The starting design is a 63-residue minibinder with four helices, which rests its last helix and several loop residues against a DUF1436 family protein from Enterobacteriaceae. Nothing here is measured at the bench: all structures and outcomes are computed predictions.

The target sequence, possibly one domain of the protein: MIGFPHGFDVNFLERLAASLSDGWILNKVLSAGRSTVYFSNQKNRDYMISIFASKGKYAISTLLVHSVWGKPEDFCSMHASMKRNPEHVANEIKRRLLPGYDAAICESKINLKKYQCEREKGDLIVSALKRLFKMHQNGLNSSHLFYSRGNDKPDLDVTRYVSSGDRFDLKIKHIDGELLVKIAALIKEHEGA

The starting binder: MSRREELIRLYRAAVRRSGEDFPEPEFIAEMSDEEVDRAYDNVQRLLEENPYLNAWLLAAALV

The two are predicted to dock like this:
């Protein structure tokens, strides 16, 4: 059974949804068992509003759900006293939180798609590295690959950037000078290409 | 696999990826066949736009 978050007046939420209208509904699935209430929009599934209650005020935000972080980000936010008329709060939401929202959603989808493309490229690189070496993946951090042949041999430690899907740090330990010069030459050549 | 069963599978996977507490999928089991069909169409459209459905988008499409 799905219930309402603690500390919210059901009458307030129902009146707020009715006053927002235009497809806005209380999302009982997202709201269940949380301290935050969420509204969805039946006319636009990209729309979402969060409401958090603290210290006699509601913290209200429109959300960008298409996020590279896998969870929503705030677009615009406001506060309203819990004593305010929900119809007046709905008018403030429409006036303060919805302007520019469609454009921001569109931009967030573009950014997410760009990141996903970068992630796919990086996945190909990881696959290639695994084919070249018996690289081990850290079970606690899937972005970390390493290859070790023993104490007297070079070690490779590859870390994938979290903020970019196709960038890596490479650490190489205990290489002799001949190998070091070869690596430096390759880096120099790449910069000139 | 039925549309309802596929929605439950997608929901469970998205919730696992989120690492957050979301309700169990019995609310999907309780949906009418018509509600399931509408939700299924919404989810398919979202998958065409974003192959990594997060739990928030999925929950929005299921409501």
């Amino acid at each position: 059974m799905i219930g309402f978050p603690h500390g919210f007046d059901v009458n307030f939420l129902e009146r707020l949804a009715a006053s927002l209208s235009d497809g806005w509904i209380l999302n009982k699935v997202l709201s269940a068992g949380r301290s935050t209430v969420y509204f969805s929009n039946q006319k636009n599934r990209d729309y979402m509003i969060s409401i958090f209650a603290s210290k006699g005020k509601y913290a209200i935000s429109t959300l960008l759900v298409h996020s590279v972080w896998g969870k929503p980000e705030d677009f615009c936010s406001m506060h309203a006293s819990m004593k305010r008329n929900p119809e007046h709060v709905a008018n403030e939401i429409k006036r303060r939180l919805l302007p520019g929202y469609d454009a921001a959603i569109c931009e967030s989808k573009i950014n997410l798609k760009k990141y996903q493309c970068e992630r796919e490229k990086g996945d190909l690189i990881v696959s290639a590295l695994k084919r070249l070496f018996k690289m081990h993946q850290n079970g606690l951090n899937s972005s970390h690959l390493f290859y070790s042949r023993g104490n007297d041999k070079p070690d490779l430690d590859v870390t994938r950037y979290v903020s970019s899907g196709d960038r890596f740090d490479l650490k190489i330990k205990h290489i002799d000078g001949e190998l070091l010069v070869k690596i430096a030459a390759l880096i120099k050549e790449h910069e000139g290409a | 696999m039925s549309r309802r069963e596929e929605l439950i599978r997608l929901y469970r996977a998205a919730v696992r990826r989120s690492g957050e507490d979301f309700p169990e999928p019995e609310f999907i089991a309780e949906m009418s066949d018509e509600e399931v069909d509408r939700a299924y169409d919404n989810v398919q459209r979202l998958l065409e736009e974003n192959p990594y459905l997060n739990a928030w988008l999925l929950a929005a499409a299921l409501v």

On the binder's fourth helix, Trp56 lies against target Leu30, Lys71 and Pro72, and Leu57 against target Val65 and His66, while the terminal Val63 meets target Ile25, Asn27 and Val29. An earlier binder loop sets Phe22 and Pro23 on target Leu30 and Val29. Binder Glu20 and Glu49 add salt bridges to target Arg34 and Lys109, respectively. Each round mutates the best design so far, and its mutations carry forward only if the variant ranks higher.

Round 1 combines N42R, W56Y, A59E and A60F, and the variant ranks lower. Binder Ala59 and Ala60 originally sit close enough for their backbones to hydrogen-bond with target Asn27 and Arg45, so larger side chains may crowd the interface. The variant cannot be placed reliably, however, and no single mutation can be blamed.

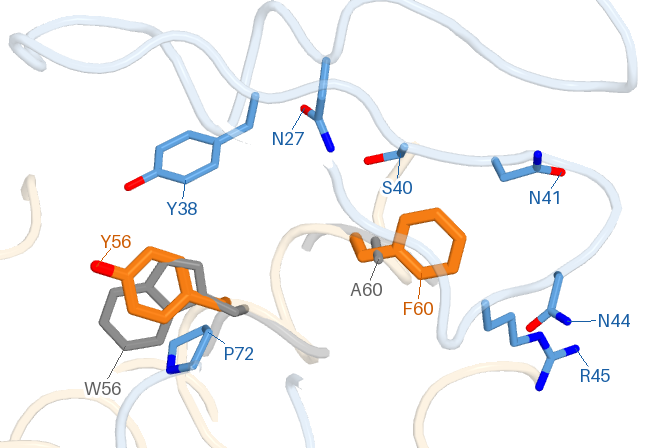
W56Y and A60F near target Asn27, Tyr38, Arg45 and Pro72, with old side chains gray, new ones orange and target residues blue. Only one of the repeated predictions is pictured each time, with dashes for its possible hydrogen bonds; the text goes by what most predictions agree on, which may be fewer bonds.

In round 2, R45K is predicted to be tolerated, without gain. The binder's Arg45 only grazes the target's own Arg45, and lysine keeps the positive charge while making no lasting contact. The starting design stays.

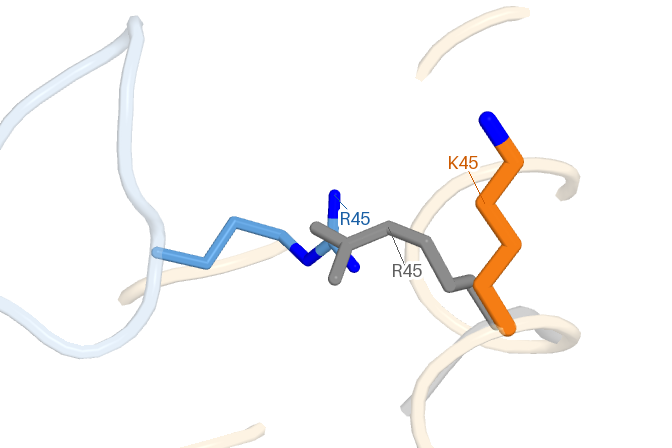
Binder mutation R45K beside target Arg45.

Round 3 pairs F22Y with E49L, which together are predicted to weaken binding. Leucine cannot keep binder Glu49's salt bridge to target Lys109, although it removes a like charge near target Asp46. Tyrosine adds a polar hydroxyl to the ring that meets target Leu30. Either could be costly, and the new binding geometry is uncertain.

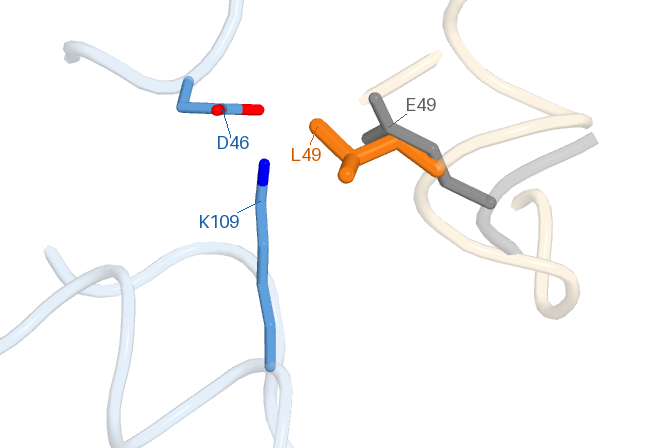
E49L with target Asp46 and Lys109, the variant overlaid on the earlier design's pose.

With E20R, E26D, L57E and A59I, round 4 is predicted to bind worse. E20R turns the partner of target Arg34 into a like charge, and L57E puts a carboxylate where leucine meets target Val65 and His66. Both are plausible causes, but the mutations arrive together and yield no dependable structure of the complex.

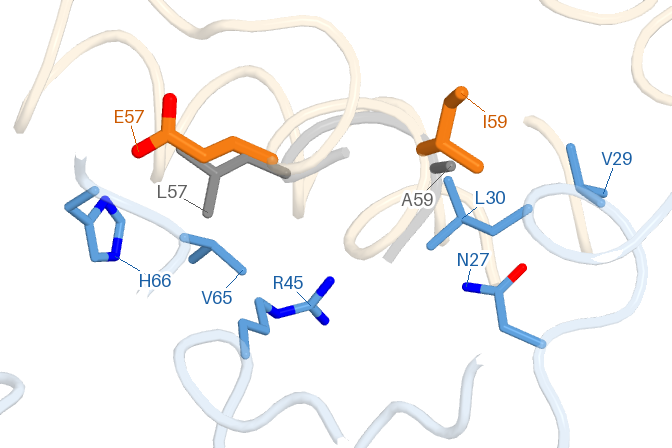
L57E and A59I among target Asn27, Leu30, Val65 and His66.

Round 5 makes N54M alone, and it is predicted to be damaging. Binder Asn54 hydrogen-bonds to the backbone of target Val65. Methionine is longer and has no side-chain amide, so loss of that bond is a likely explanation, though the variant's placement is unresolved.

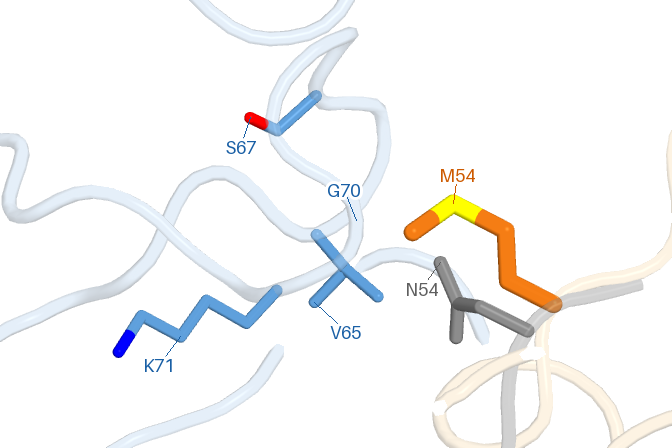
N54M near target Val65, Ser67, Gly70 and Lys71.

Round 6 tests W56Y by itself, and the design ranks higher. Tyrosine retains tryptophan's contacts with target Leu30, Lys71 and Pro72 and also reaches target Tyr38 and Met48, suggesting that its ring settles well into this largely nonpolar patch. W56Y is carried forward, and the decline in round 1 now seems to involve its companions there.

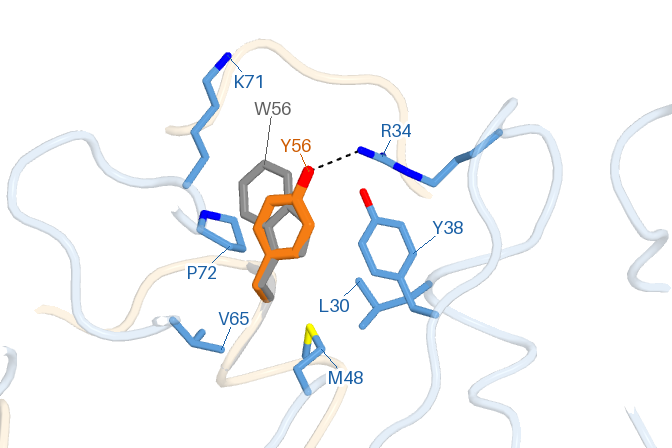
W56Y among target Leu30, Tyr38, Met48, Lys71 and Pro72.

In round 7, L10V is predicted to weaken binding. Binder Leu10 lies in the first helix and has no persistent contact with the target, yet the valine variant cannot be positioned with confidence. The contacts do not explain this result.

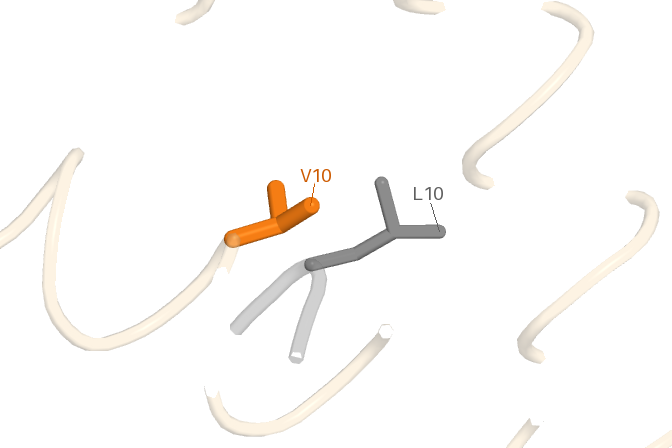
L10V, with no target residue close enough to draw.

Round 8 introduces R3K and leaves the ranking about level. Neither arginine nor lysine engages the target from this spot in the binder's first helix, and the charge is conserved. The mutation is not adopted in this round.

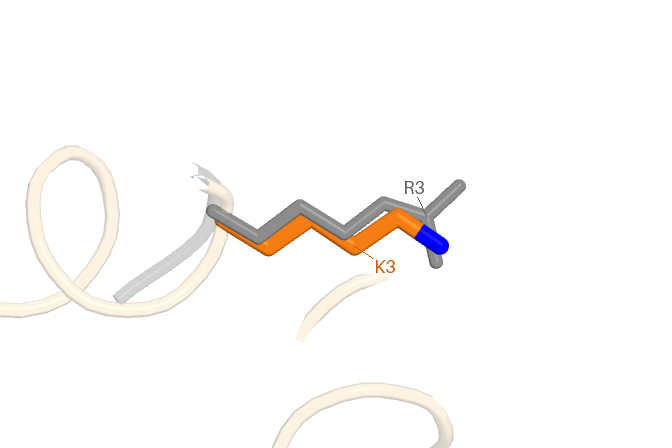
R3K, with no target residue in drawing range.

Round 9 joins E20L to E49L, and the variant is predicted to bind far more weakly. Leucines cannot form the salt bridges that these glutamates make with target Arg34 and Lys109, and no reliable binding mode emerges. The charge pairs probably help hold the binder in place, although their separate contributions are unknown.

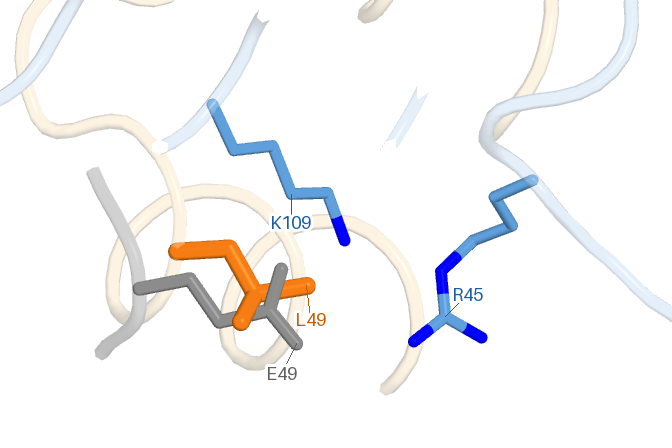
E49L near target Arg45 and Lys109.

N54D, in round 10, is predicted to be severely damaging. Aspartate nearly matches asparagine in shape, but its side chain is charged and cannot donate a hydrogen bond. The variant's geometry is uncertain; taken with the methionine result, the drop suggests that the backbone of target Val65 needs a donor at binder position 54.

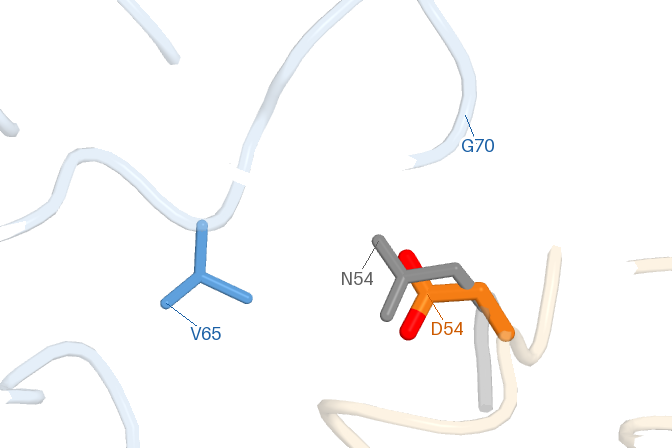
N54D beside target Val65 and Gly70.

Round 11 combines R3K with L57A and is predicted to bind better. Binder Lys3 remains away from the target, while Ala57 only brushes target Val65 and His66, against which leucine rested. Since R3K alone is neutral on the same background, L57A is the likely source of the gain, perhaps because a smaller side chain lets the fourth helix seat more comfortably. Both mutations are kept.

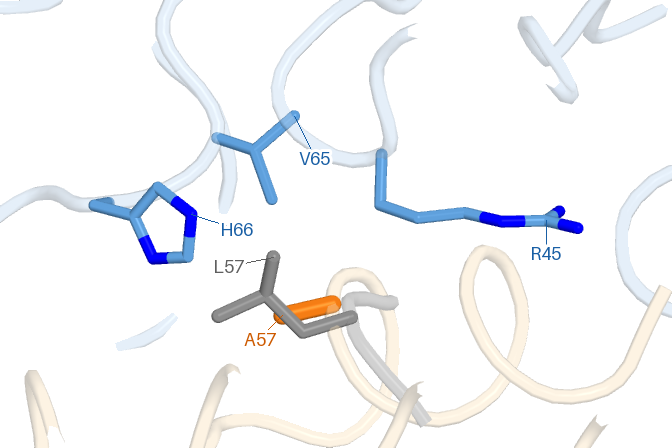
L57A with target Arg45, Val65 and His66.

In round 12, L53P is predicted to strengthen binding. Neither residue holds a contact with the target, but new ones appear elsewhere: binder Ser18 hydrogen-bonds to the backbone of target Gly70, binder Asn50 bonds to target His66, and binder Pro51 leans on target Gln116. Proline restricts the backbone and may favorably shape the loop leading into the fourth helix. It joins the best design so far.

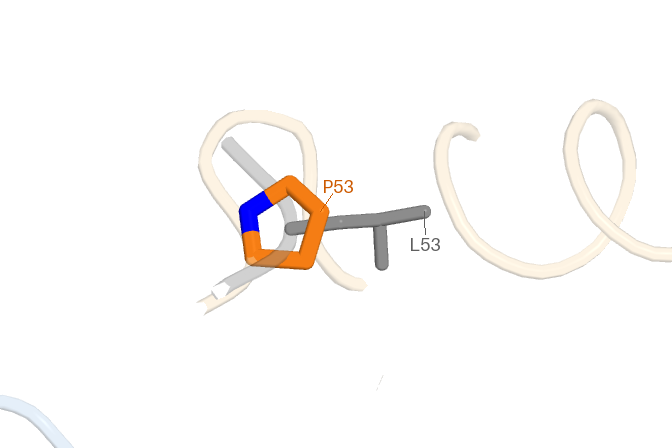
L53P, with no target residue near enough to show.

Round 13 makes Y56K and A57Y, and the design ranks far lower. By now binder Tyr56 also hydrogen-bonds to target Arg34. Lysine would replace its aromatic packing with a positive charge near that arginine, while tyrosine at 57 restores bulk where trimming appeared to help. Without a trustworthy placement, both explanations remain inferences.

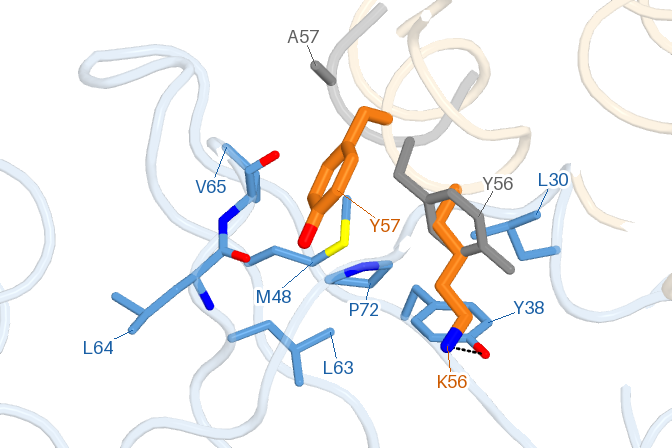
Y56K and A57Y among target Leu30, Tyr38, Met48, Val65 and Pro72.

Round 14 brings F22R, Y52T, Y56L and V63S, and is predicted to bind much worse. Binder Tyr52 has by this stage lost its steady contact, but the others all pack against the target: Phe22 on Leu30 and Arg34, Tyr56 on its nonpolar patch, and Val63 on Ile25 and Asn27. Removing rings and adding polarity plausibly undermines this packing, though the new arrangement is unclear and the effects cannot be separated.

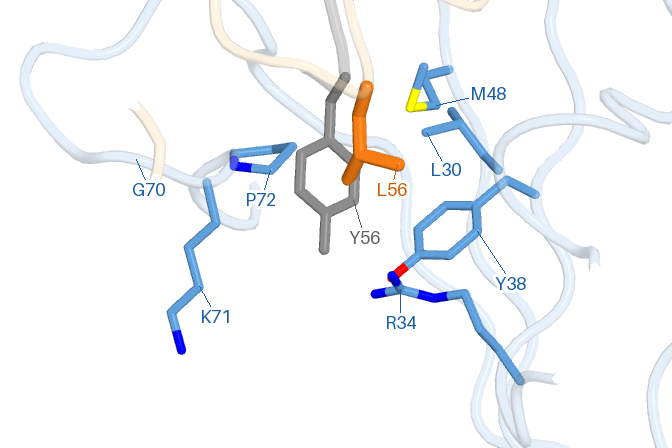
Y56L with target Leu30, Arg34, Tyr38, Met48 and Pro72, the variant overlaid on the earlier design's pose.

Round 15 brings L10V, D41S, Y52E and L58I, and is predicted to bind more tightly. None of these binder positions touches the target steadily, before or after. Binder Glu49 is no longer close to the like charge of target Asp46, which may help, but the hydrogen bonds gained in round 12 disappear, so the contacts give no clear explanation. All four mutations are retained, including L10V, which ranked lower alone on an earlier background.

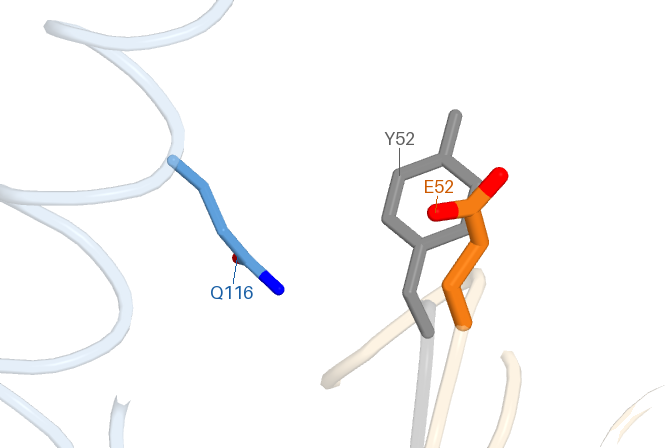
Y52E near target Gln116.

In round 16, N50H is predicted to be tolerated, with no advantage. Binder Asn50 hydrogen-bonds to target Gln116, whereas histidine bonds to and rests against target His66, and binder Glu49 gains packing on target Lys109. The exchange appears roughly even, and asparagine stays.

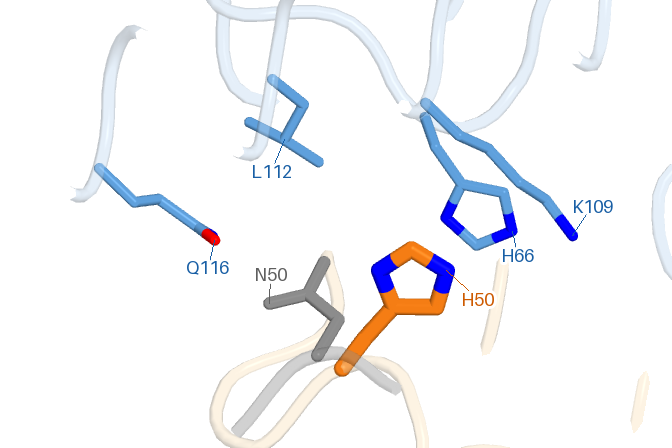
N50H among target His66, Lys109, Leu112 and Gln116.

P25A and E48R, in round 17, leave the ranking essentially unchanged. These positions in the binder's second and third helices form no stable target contacts in either version, which may be why even a charge reversal passes unnoticed. Neither is kept.

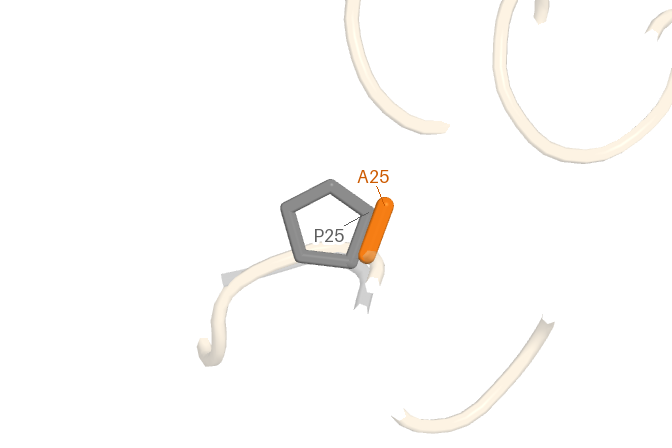
P25A, with no target residue close enough to appear.

Round 18 applies Y56W, and the design ranks about the same. Tryptophan lacks tyrosine's hydrogen bond to target Arg34 but now covers the same patch, including target Tyr38 and Met48, while binder Ala59 gains contact with target Val29. Tyrosine's earlier advantage therefore seems to depend on the surrounding design. Tyr56 remains.

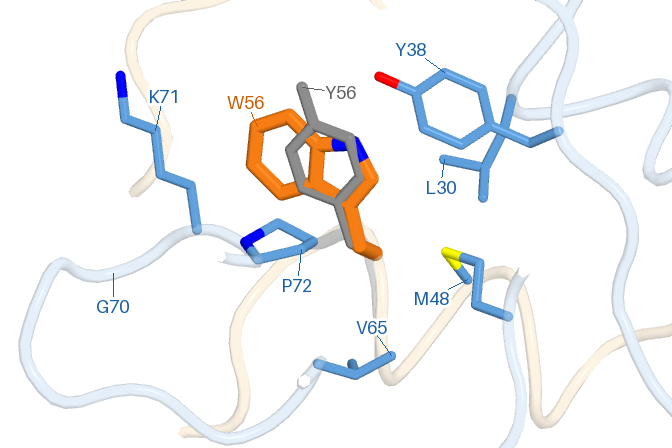
Y56W among target Leu30, Tyr38, Met48, Lys71 and Pro72.

The best design overall comes from round 15. It carries R3K, L10V, D41S, Y52E, L53P, W56Y, L57A and L58I, ranks far higher than the start, and has a confidently predicted interface.

Its sequence: MSKREELIRVYRAAVRRSGEDFPEPEFIAEMSDEEVDRAYSNVQRLLEENPEPNAYAIAAALV

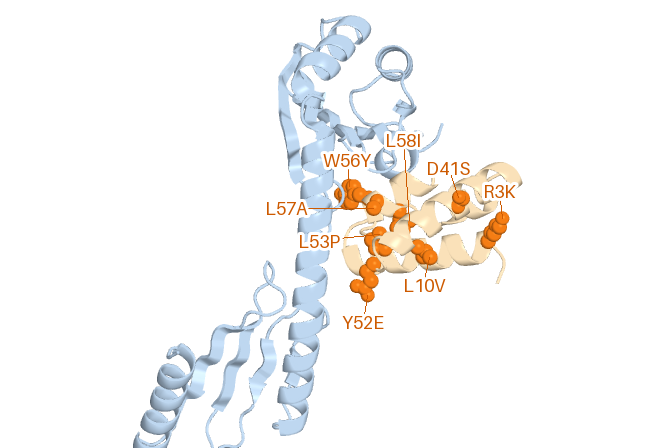
The whole final complex, with the target pale blue, the binder pale orange and side chains that differ from the start as orange spheres.

Against this target, the predictions favor an aromatic residue at binder position 56, tyrosine or, in the final background, tryptophan, covering target Leu30, Tyr38, Met48, Lys71 and Pro72. Nonpolar binder residues Phe22, Pro23, Phe27, Ala59 and Val63 extend the packing along target Ile25, Asn27, Val29 and Leu30, although none is tested alone. The favored polar contacts are binder Asn54 against the backbone of target Val65 and glutamates at 20 and 49 opposite target Arg34 and Lys109, while binder position 50 accepts asparagine or histidine. Alanine at 57 and proline at 53 are also preferred, apparently for how they let the rest of the binder sit.

The predictions most clearly disfavor exchanging binder Asn54 for a side chain that cannot donate a hydrogen bond, and removing both salt bridges. On the weaker evidence of combined mutations, they also argue against a nonaromatic residue at 56, more polar replacements at 22 and 63, and bulky or charged side chains at 57, 59 and 60, where the fourth helix runs close to the target.